Sequence variants of a minibinder against a DUF4186 domain-containing protein

The site on this DUF4186 domain-containing protein from Bacillota posed a problem of mixed chemistry: its helices presented aliphatic side chains alongside tyrosines and lysines, which offer both nonpolar surface and polar tips. A 67-residue minibinder faced it with a helix and neighbouring strands. All structures and binding effects described here were computed, and none was measured in an experiment.

Target sequence: MNLTIYNNVINKLQKSKFRSSFKLKQKDIDYINEKGMSMIKRHAVDFINQKLAPANPENDGKQTPMKNHPVFIAMHACACCCRTCLYKWHKIPMNKELTKDEKNYIYGLLIYWIILEYKKHL

Starting binder sequence: NVTVPEARRTAEFLIDLLESVNNPSTEVRVSYYKRGGRLVADVNFLNKATGVRERLVFIIDLKPSEQ

Structure prediction before any mutation:
């Protein structure tokens, strides 16, 4: 784990008005508490594998059925919501399947962002 | 504001989540203590393979009766 890398990336993202506008609200904290951490971890892995990992995922202007899900909010805040954002903000190449290391980087960043937002509600 | 047991459960949930982003070489140590009406969970990470140390602190407000 490398919290320094994640902190640096999050600080860069917070300079964007759009990215910094995404926050977890108390209802999101309540959802995390209700569903438990294993569900949040599972959802993060699933969304990465299904929505981002393919070499050419479906171009999605669409929201998922879990509109305000904490992982979905984290994906937008961290610019991990589409392959174009991954390329622009994280230098992850387009048009090839995400590697294990790339998936692990995205997973760690999303979870750490959620932890930082949860921390603000303590 | 929460009770001490509630604060510890919350900290434990967050630490479990942090450990999921950890690699197997990283050791996690947590110290709990009270400071100024708050529970502090001081989380220290040691990557045993590289020697790198990192720290994250959770501070949770307690009910006045818990101080």
């Amino acid at each position: 784990m490398n919290l320094t890398i994640y902190n640096n990336v999050i600080n860069k993202l917070q300079k964007s008005k759009f990215r910094s506008s995404f926050k977890l609200k108390q209802k999101d904290i309540d959802y995390i508490n209700e569903k438990g951490m294993s569900m949040i971890k599972r959802h993060a892995v699933d969304f990465i594998n299904q929505k981002l990992a393919p070499a050419n995922p479906e171009n999605d202007g669409k929201q998922t059925p879990m509109k305000n899900h904490p992982v979905f909010i984290a994906m937008h805040a961290c610019a991990c919501c589409c392959r174009t954002c991954l390329y622009k903000w994280h230098k992850i190449p387009m048009n090839k399947e995400l590697t294990k290391d790339e998936k692990n980087y995205i997973y760690g960043l999303l979870i750490y962002w959620i932890i930082l937002e949860y921390k603000k509600h303590l | 504001n929460v009770t001490v047991p509630e604060a510890r459960r919350t900290a434990e949930f967050l630490i479990d989540l942090l450990e999921s982003v950890n690699n197997p070489s990283t050791e996690v140590r947590v110290s709990y203590y009270k400071r100024g009406g708050r529970l502090v969970a001081d989380v220290n990470f040691l990557n045993k393979a590289t020697g790198v140390r990192e720290r994250l602190v959770f501070i949770i407000d307690l009910k006045p009766s818990e101080q």

Each variant was made from, and compared with, the baseline, meaning the best design up to that point. Target residues are labelled as such, and all others belong to the binder.

1. V21->I was predicted to strengthen binding. On the binder helix, valine had rested against target M1, Y107, G108 and I111. Isoleucine kept these partners and also reached target Y6 and Y112, suggesting that its extra carbon filled spare nonpolar space. The variant became the baseline.

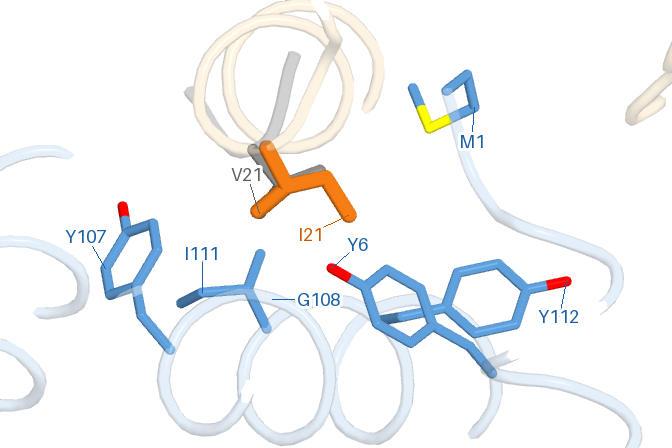
V21->I with target M1, Y6, Y107, G108, I111 and Y112, showing the old side chain in gray, the new one in orange and target residues in blue. Only one of the repeated predictions is pictured each time, with dashes for its possible hydrogen bonds; the text goes by what most predictions agree on, which may be fewer bonds.

2. With V2->Y, computed binding went up. This loop valine had made no consistent contact with the target, whereas tyrosine lay against target L122. The larger ring probably spanned a gap that valine could not, and the mutation was retained.

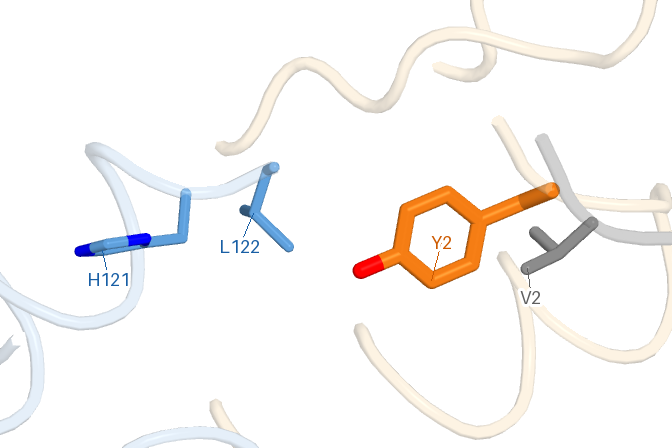
V2->Y with target H121 and L122.

3. D16->G ranked higher and was carried forward. The helix aspartate had formed a salt bridge with target K41, while glycine only grazed target M37. The contacts did not explain the gain, although an exposed salt bridge often repays little of the cost of stripping water from its charges.

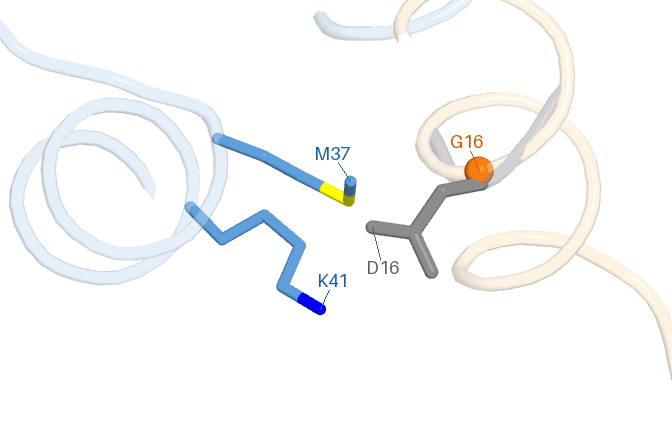
D16->G with target M37 and K41.

4. N22->L/I59->R was expected to enhance affinity. In the loop after the helix, asparagine had leaned on target M1, and leucine instead met target L3. L18 also gained contact with target L3, and I21 settled against target Y6 again. Position 59, on the third strand, only brushed target L122 before and after. Better nonpolar packing around L22 was a plausible cause, but the pair did not separate the two effects. Both mutations were kept.

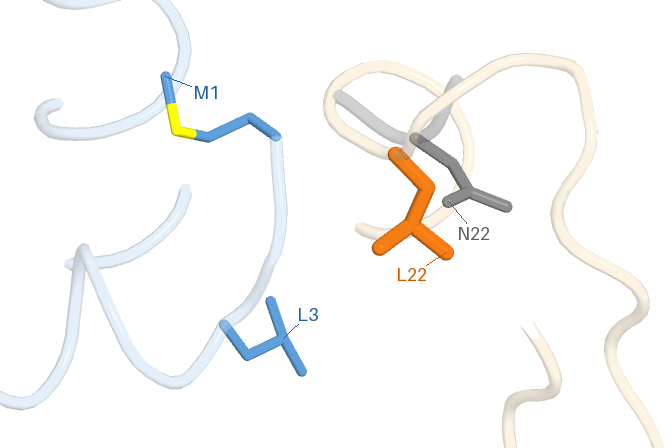
N22->L with target M1 and L3.

5. S31->R/D61->K left computed binding about the same. Position 31, on the first strand, had no stable target partner with either side chain, and position 61, on the third, stayed in marginal contact with target L122. The added positive charge apparently found nothing to engage, and the baseline stood.

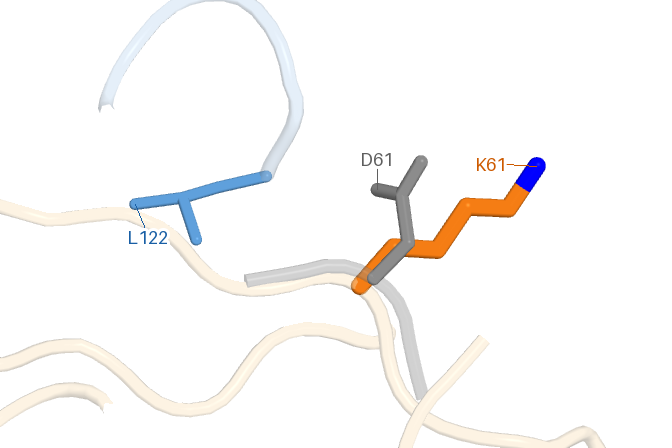
D61->K with target L122.

6. D61->K alone ranked level with the baseline and was not adopted. Lysine, like aspartate, scarcely reached target L122, which suggested that the sign of the charge mattered little at this edge.

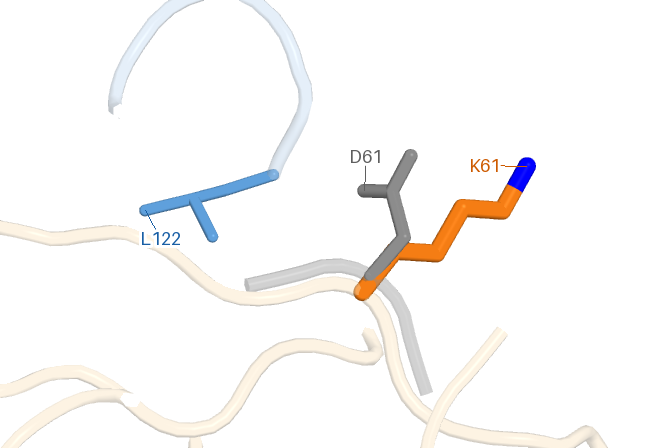
The single mutation D61->K beside target L122.

7. F58->V was predicted to weaken binding. From the third strand, phenylalanine had covered target I115, K119 and L122, but valine only skimmed the latter two. Target L122 also lost contact with L14 while gaining one with T10. The short side chain probably left unfilled the space that the ring had occupied, so F58 stayed.

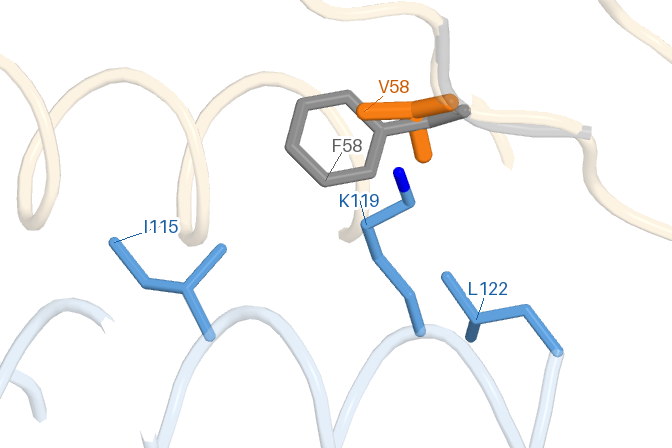
F58->V with target I115, K119 and L122.

8. F13->W/L17->I made no appreciable difference in silico. On the helix, F13 had contacted target I32, G36, M37 and Y118, and tryptophan kept all but the glycine. Isoleucine at 17 held target M37 and I115 but gave up target K41 and I111. S20 switched its hydrogen bond from target Y107 to target K41, and N23 formed a backbone hydrogen bond with target M1, while T10 and L18 parted from target Y118 and L3, respectively. Gains and losses may have cancelled, and neither mutation was kept.

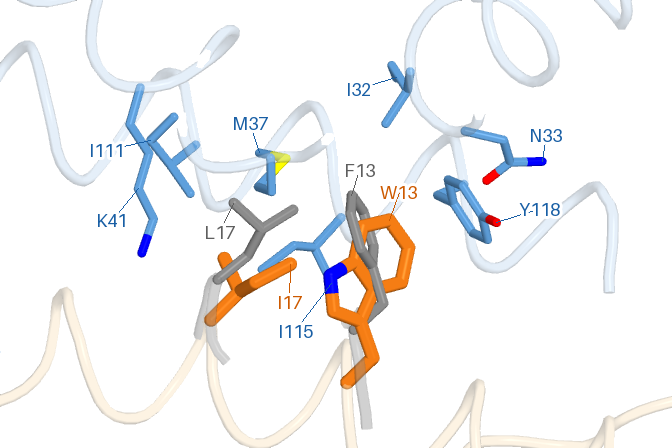
F13->W/L17->I with target I32, M37, K41, I111, I115 and Y118.

9. F13->D/L22->V/L56->Y/F58->L ranked far lower and was discarded. No reliable bound arrangement was obtained, so the new contacts were unknown. In the baseline, F13 had lain on the largely nonpolar patch around target I32 and M37, L22 on target L3, and F58 on target I115, K119 and L122. L56, on the third strand, had only grazed target Y112, I115 and K119. A charge at 13 and loss of the ring at 58 were plausible liabilities, but no single mutation could be blamed.

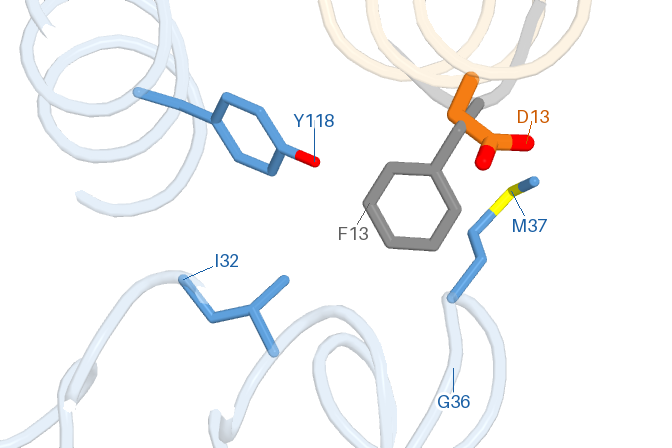
F13->D, superimposed on the baseline pose, with target I32, G36, M37 and Y118.

10. Predicted affinity was essentially unchanged by L22->S. The loop residue moved from target L3 to target M1, which I21 and F45 then touched as well. L18 lost target L3, I21 lost target Y6, and E54 lost a hydrogen bond to target T4. Leucine therefore seemed dispensable, which cast doubt on the packing explanation for variant 4. The baseline kept L22.

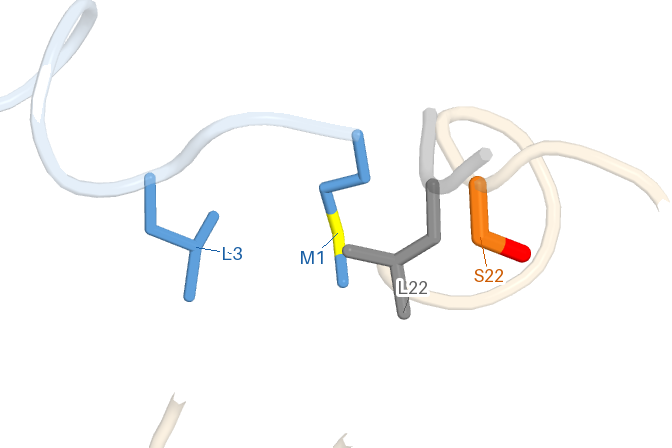
L22->S with target M1 and L3.

11. With L14->K/I60->V, computed binding went down sharply. L14 on the helix had packed against target Y118 and L122, and I60 on the third strand against target L122. The variant could not be placed on the target with confidence. Burying a lysine charge may have been costly, though shortening I60 could also have contributed. Both mutations were rejected.

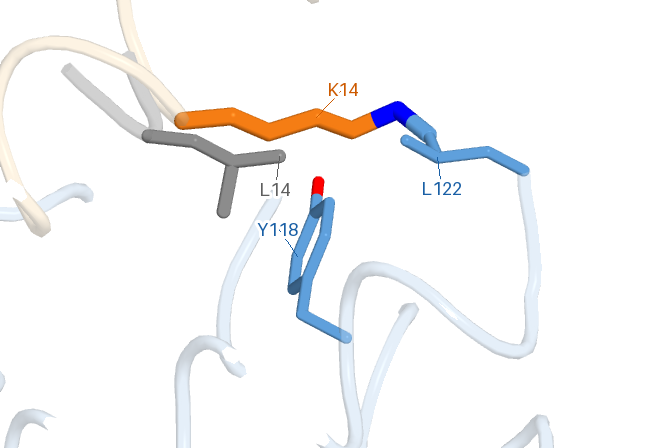
L14->K with target Y118 and L122.

12. F58->D underperformed by a wide margin in silico and was dropped. Aspartate formed a salt bridge with target K119 in place of the ring's packing on target I115, K119 and L122. Hydrogen bonds from the V57 backbone to target K119 and from E54 to target T4 also disappeared. The ion pair was apparently a poor substitute for a ring that helped seat the whole strand.

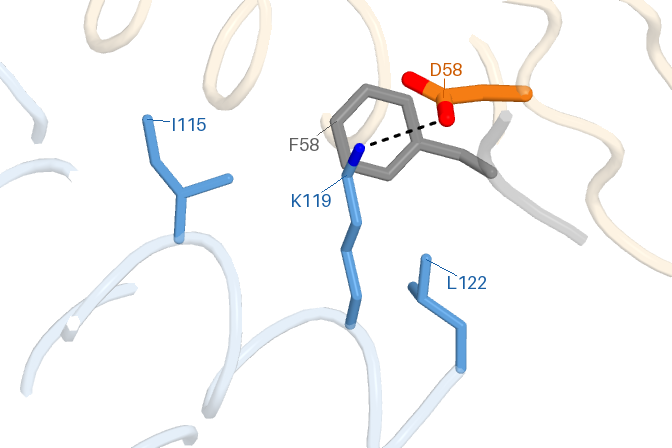
F58->D with target I115, K119 and L122.

13. F13->L/N23->H/F58->H/D61->L was expected to reduce affinity. Leucine at 13 retained only target I32, the loop histidine at 23 lost a faint contact with target M1, and position 61 remained marginal. Histidine at 58 packed against and hydrogen-bonded to target K119 but no longer covered target I115 or L122. Among other shifts, L14 moved from target L122 to target I115, and L22 and E54 each lost an interaction with target L3. The smaller, more polar ring at 58 was a likely but unisolated cause, and the baseline was unchanged.

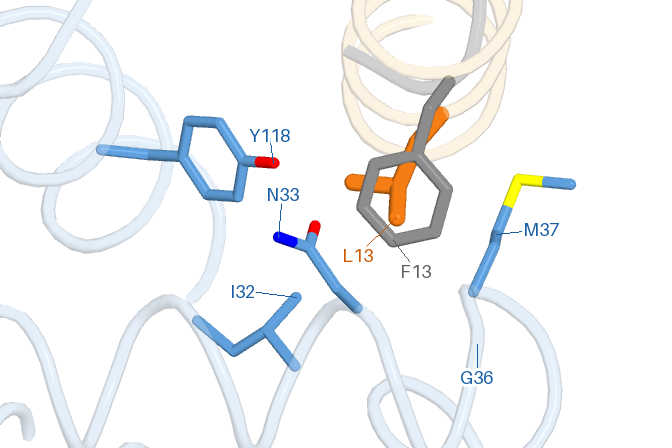
F13->L with target I32, N33, G36, M37 and Y118.

14. F13->L/N23->P/F45->M/D61->K outperformed the baseline in silico. L13 again contacted only target I32, and methionine replaced phenylalanine on the second strand while still resting on target L3. P23 and K61, like their predecessors, merely brushed target M1 and L122, respectively. L17 gained target I40 and S20 packed against target Y107, whereas L14 lost target L122 and L18 lost target Y112. Proline may have stiffened the loop, or flexible methionine may have fitted better, but the contacts did not single out a cause. All four mutations entered the baseline.

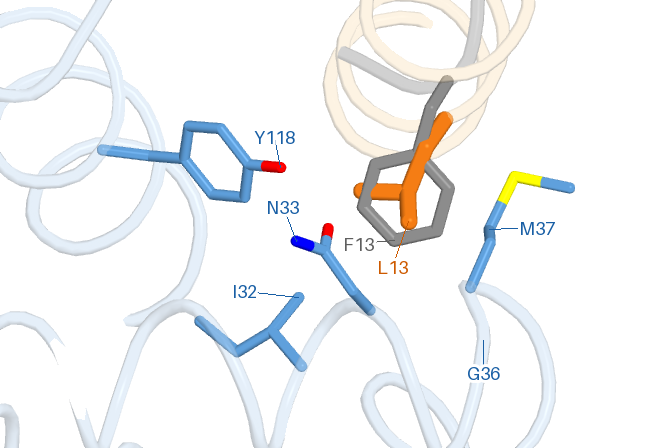
F13->L shown among target I32, N33, G36, M37 and Y118.

15. L18->A ranked about even with the baseline and was not retained. The helix leucine had touched target L3 and I115, whereas alanine hardly reached the latter. L56 gained contact with target L3, perhaps offsetting the loss.

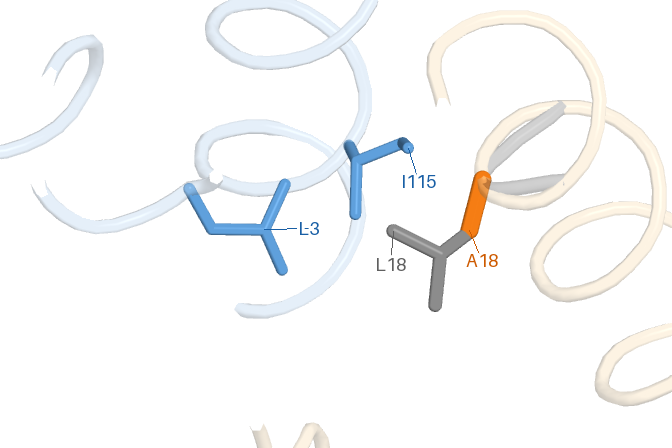
L18->A with target L3 and I115.

16. Computed binding held steady with T10->V. Both of these similarly shaped side chains lay against target Y118 from the helix, implying that the threonine hydroxyl added little there. T10 was kept.

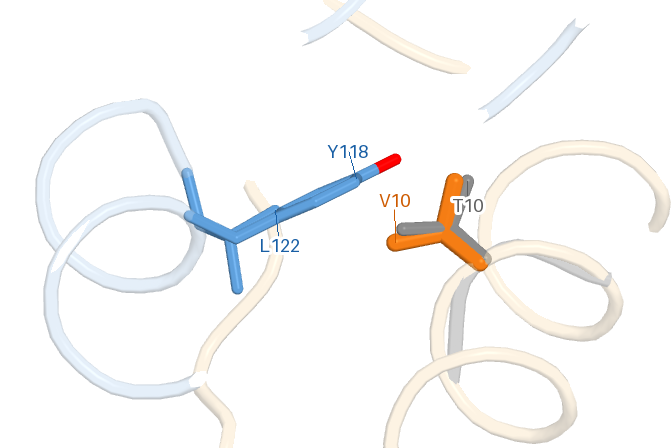
T10->V with target Y118 and L122.

The best design overall was variant 14, which carried V2->Y/F13->L/D16->G/V21->I/N22->L/N23->P/F45->M/I59->R/D61->K. It ranked far higher than the starting design, and its interface was predicted with confidence.

Final binder sequence: NYTVPEARRTAELLIGLLESILPPSTEVRVSYYKRGGRLVADVNMLNKATGVRERLVFRIKLKPSEQ

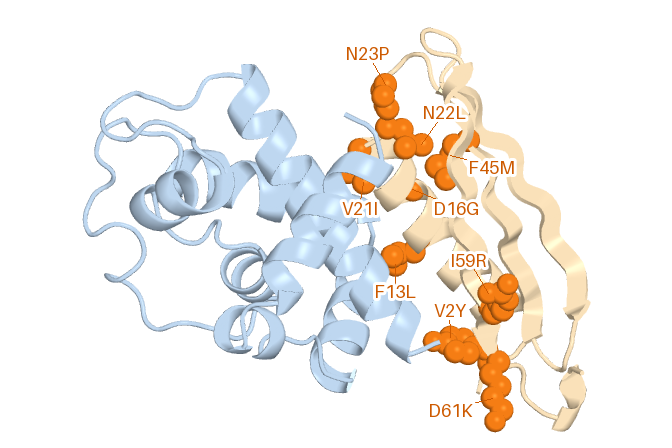
The final complex, with the target in pale blue, the binder in pale orange and the side chains that differ from the start as orange spheres.

The predictions favored a largely nonpolar binding face shared between helix and strands. On the helix, isoleucine was preferred to valine at 21, among target Y6, Y107, G108, I111 and Y112. L17 covered target M37, I40, I111 and I115, L13 met target I32, and T10 and L14 met target Y118. On the strands, the clearest preference was for phenylalanine at 58, against target I115, K119 and L122, with I60 on target L122 and M45 on target L3. Hydrogen bonds complemented this packing, from S20 to target Y107, from E54 to target L3 and T4, and from the V57 backbone to target K119. Positions 10, 18, 22 and 61 tolerated the single mutations tried, and the salt bridge from position 16 was dispensable. The predictions disfavored a small or charged residue at 58 and, on the weaker evidence of combined mutations, histidine at 58 or a charge at 13 or 14.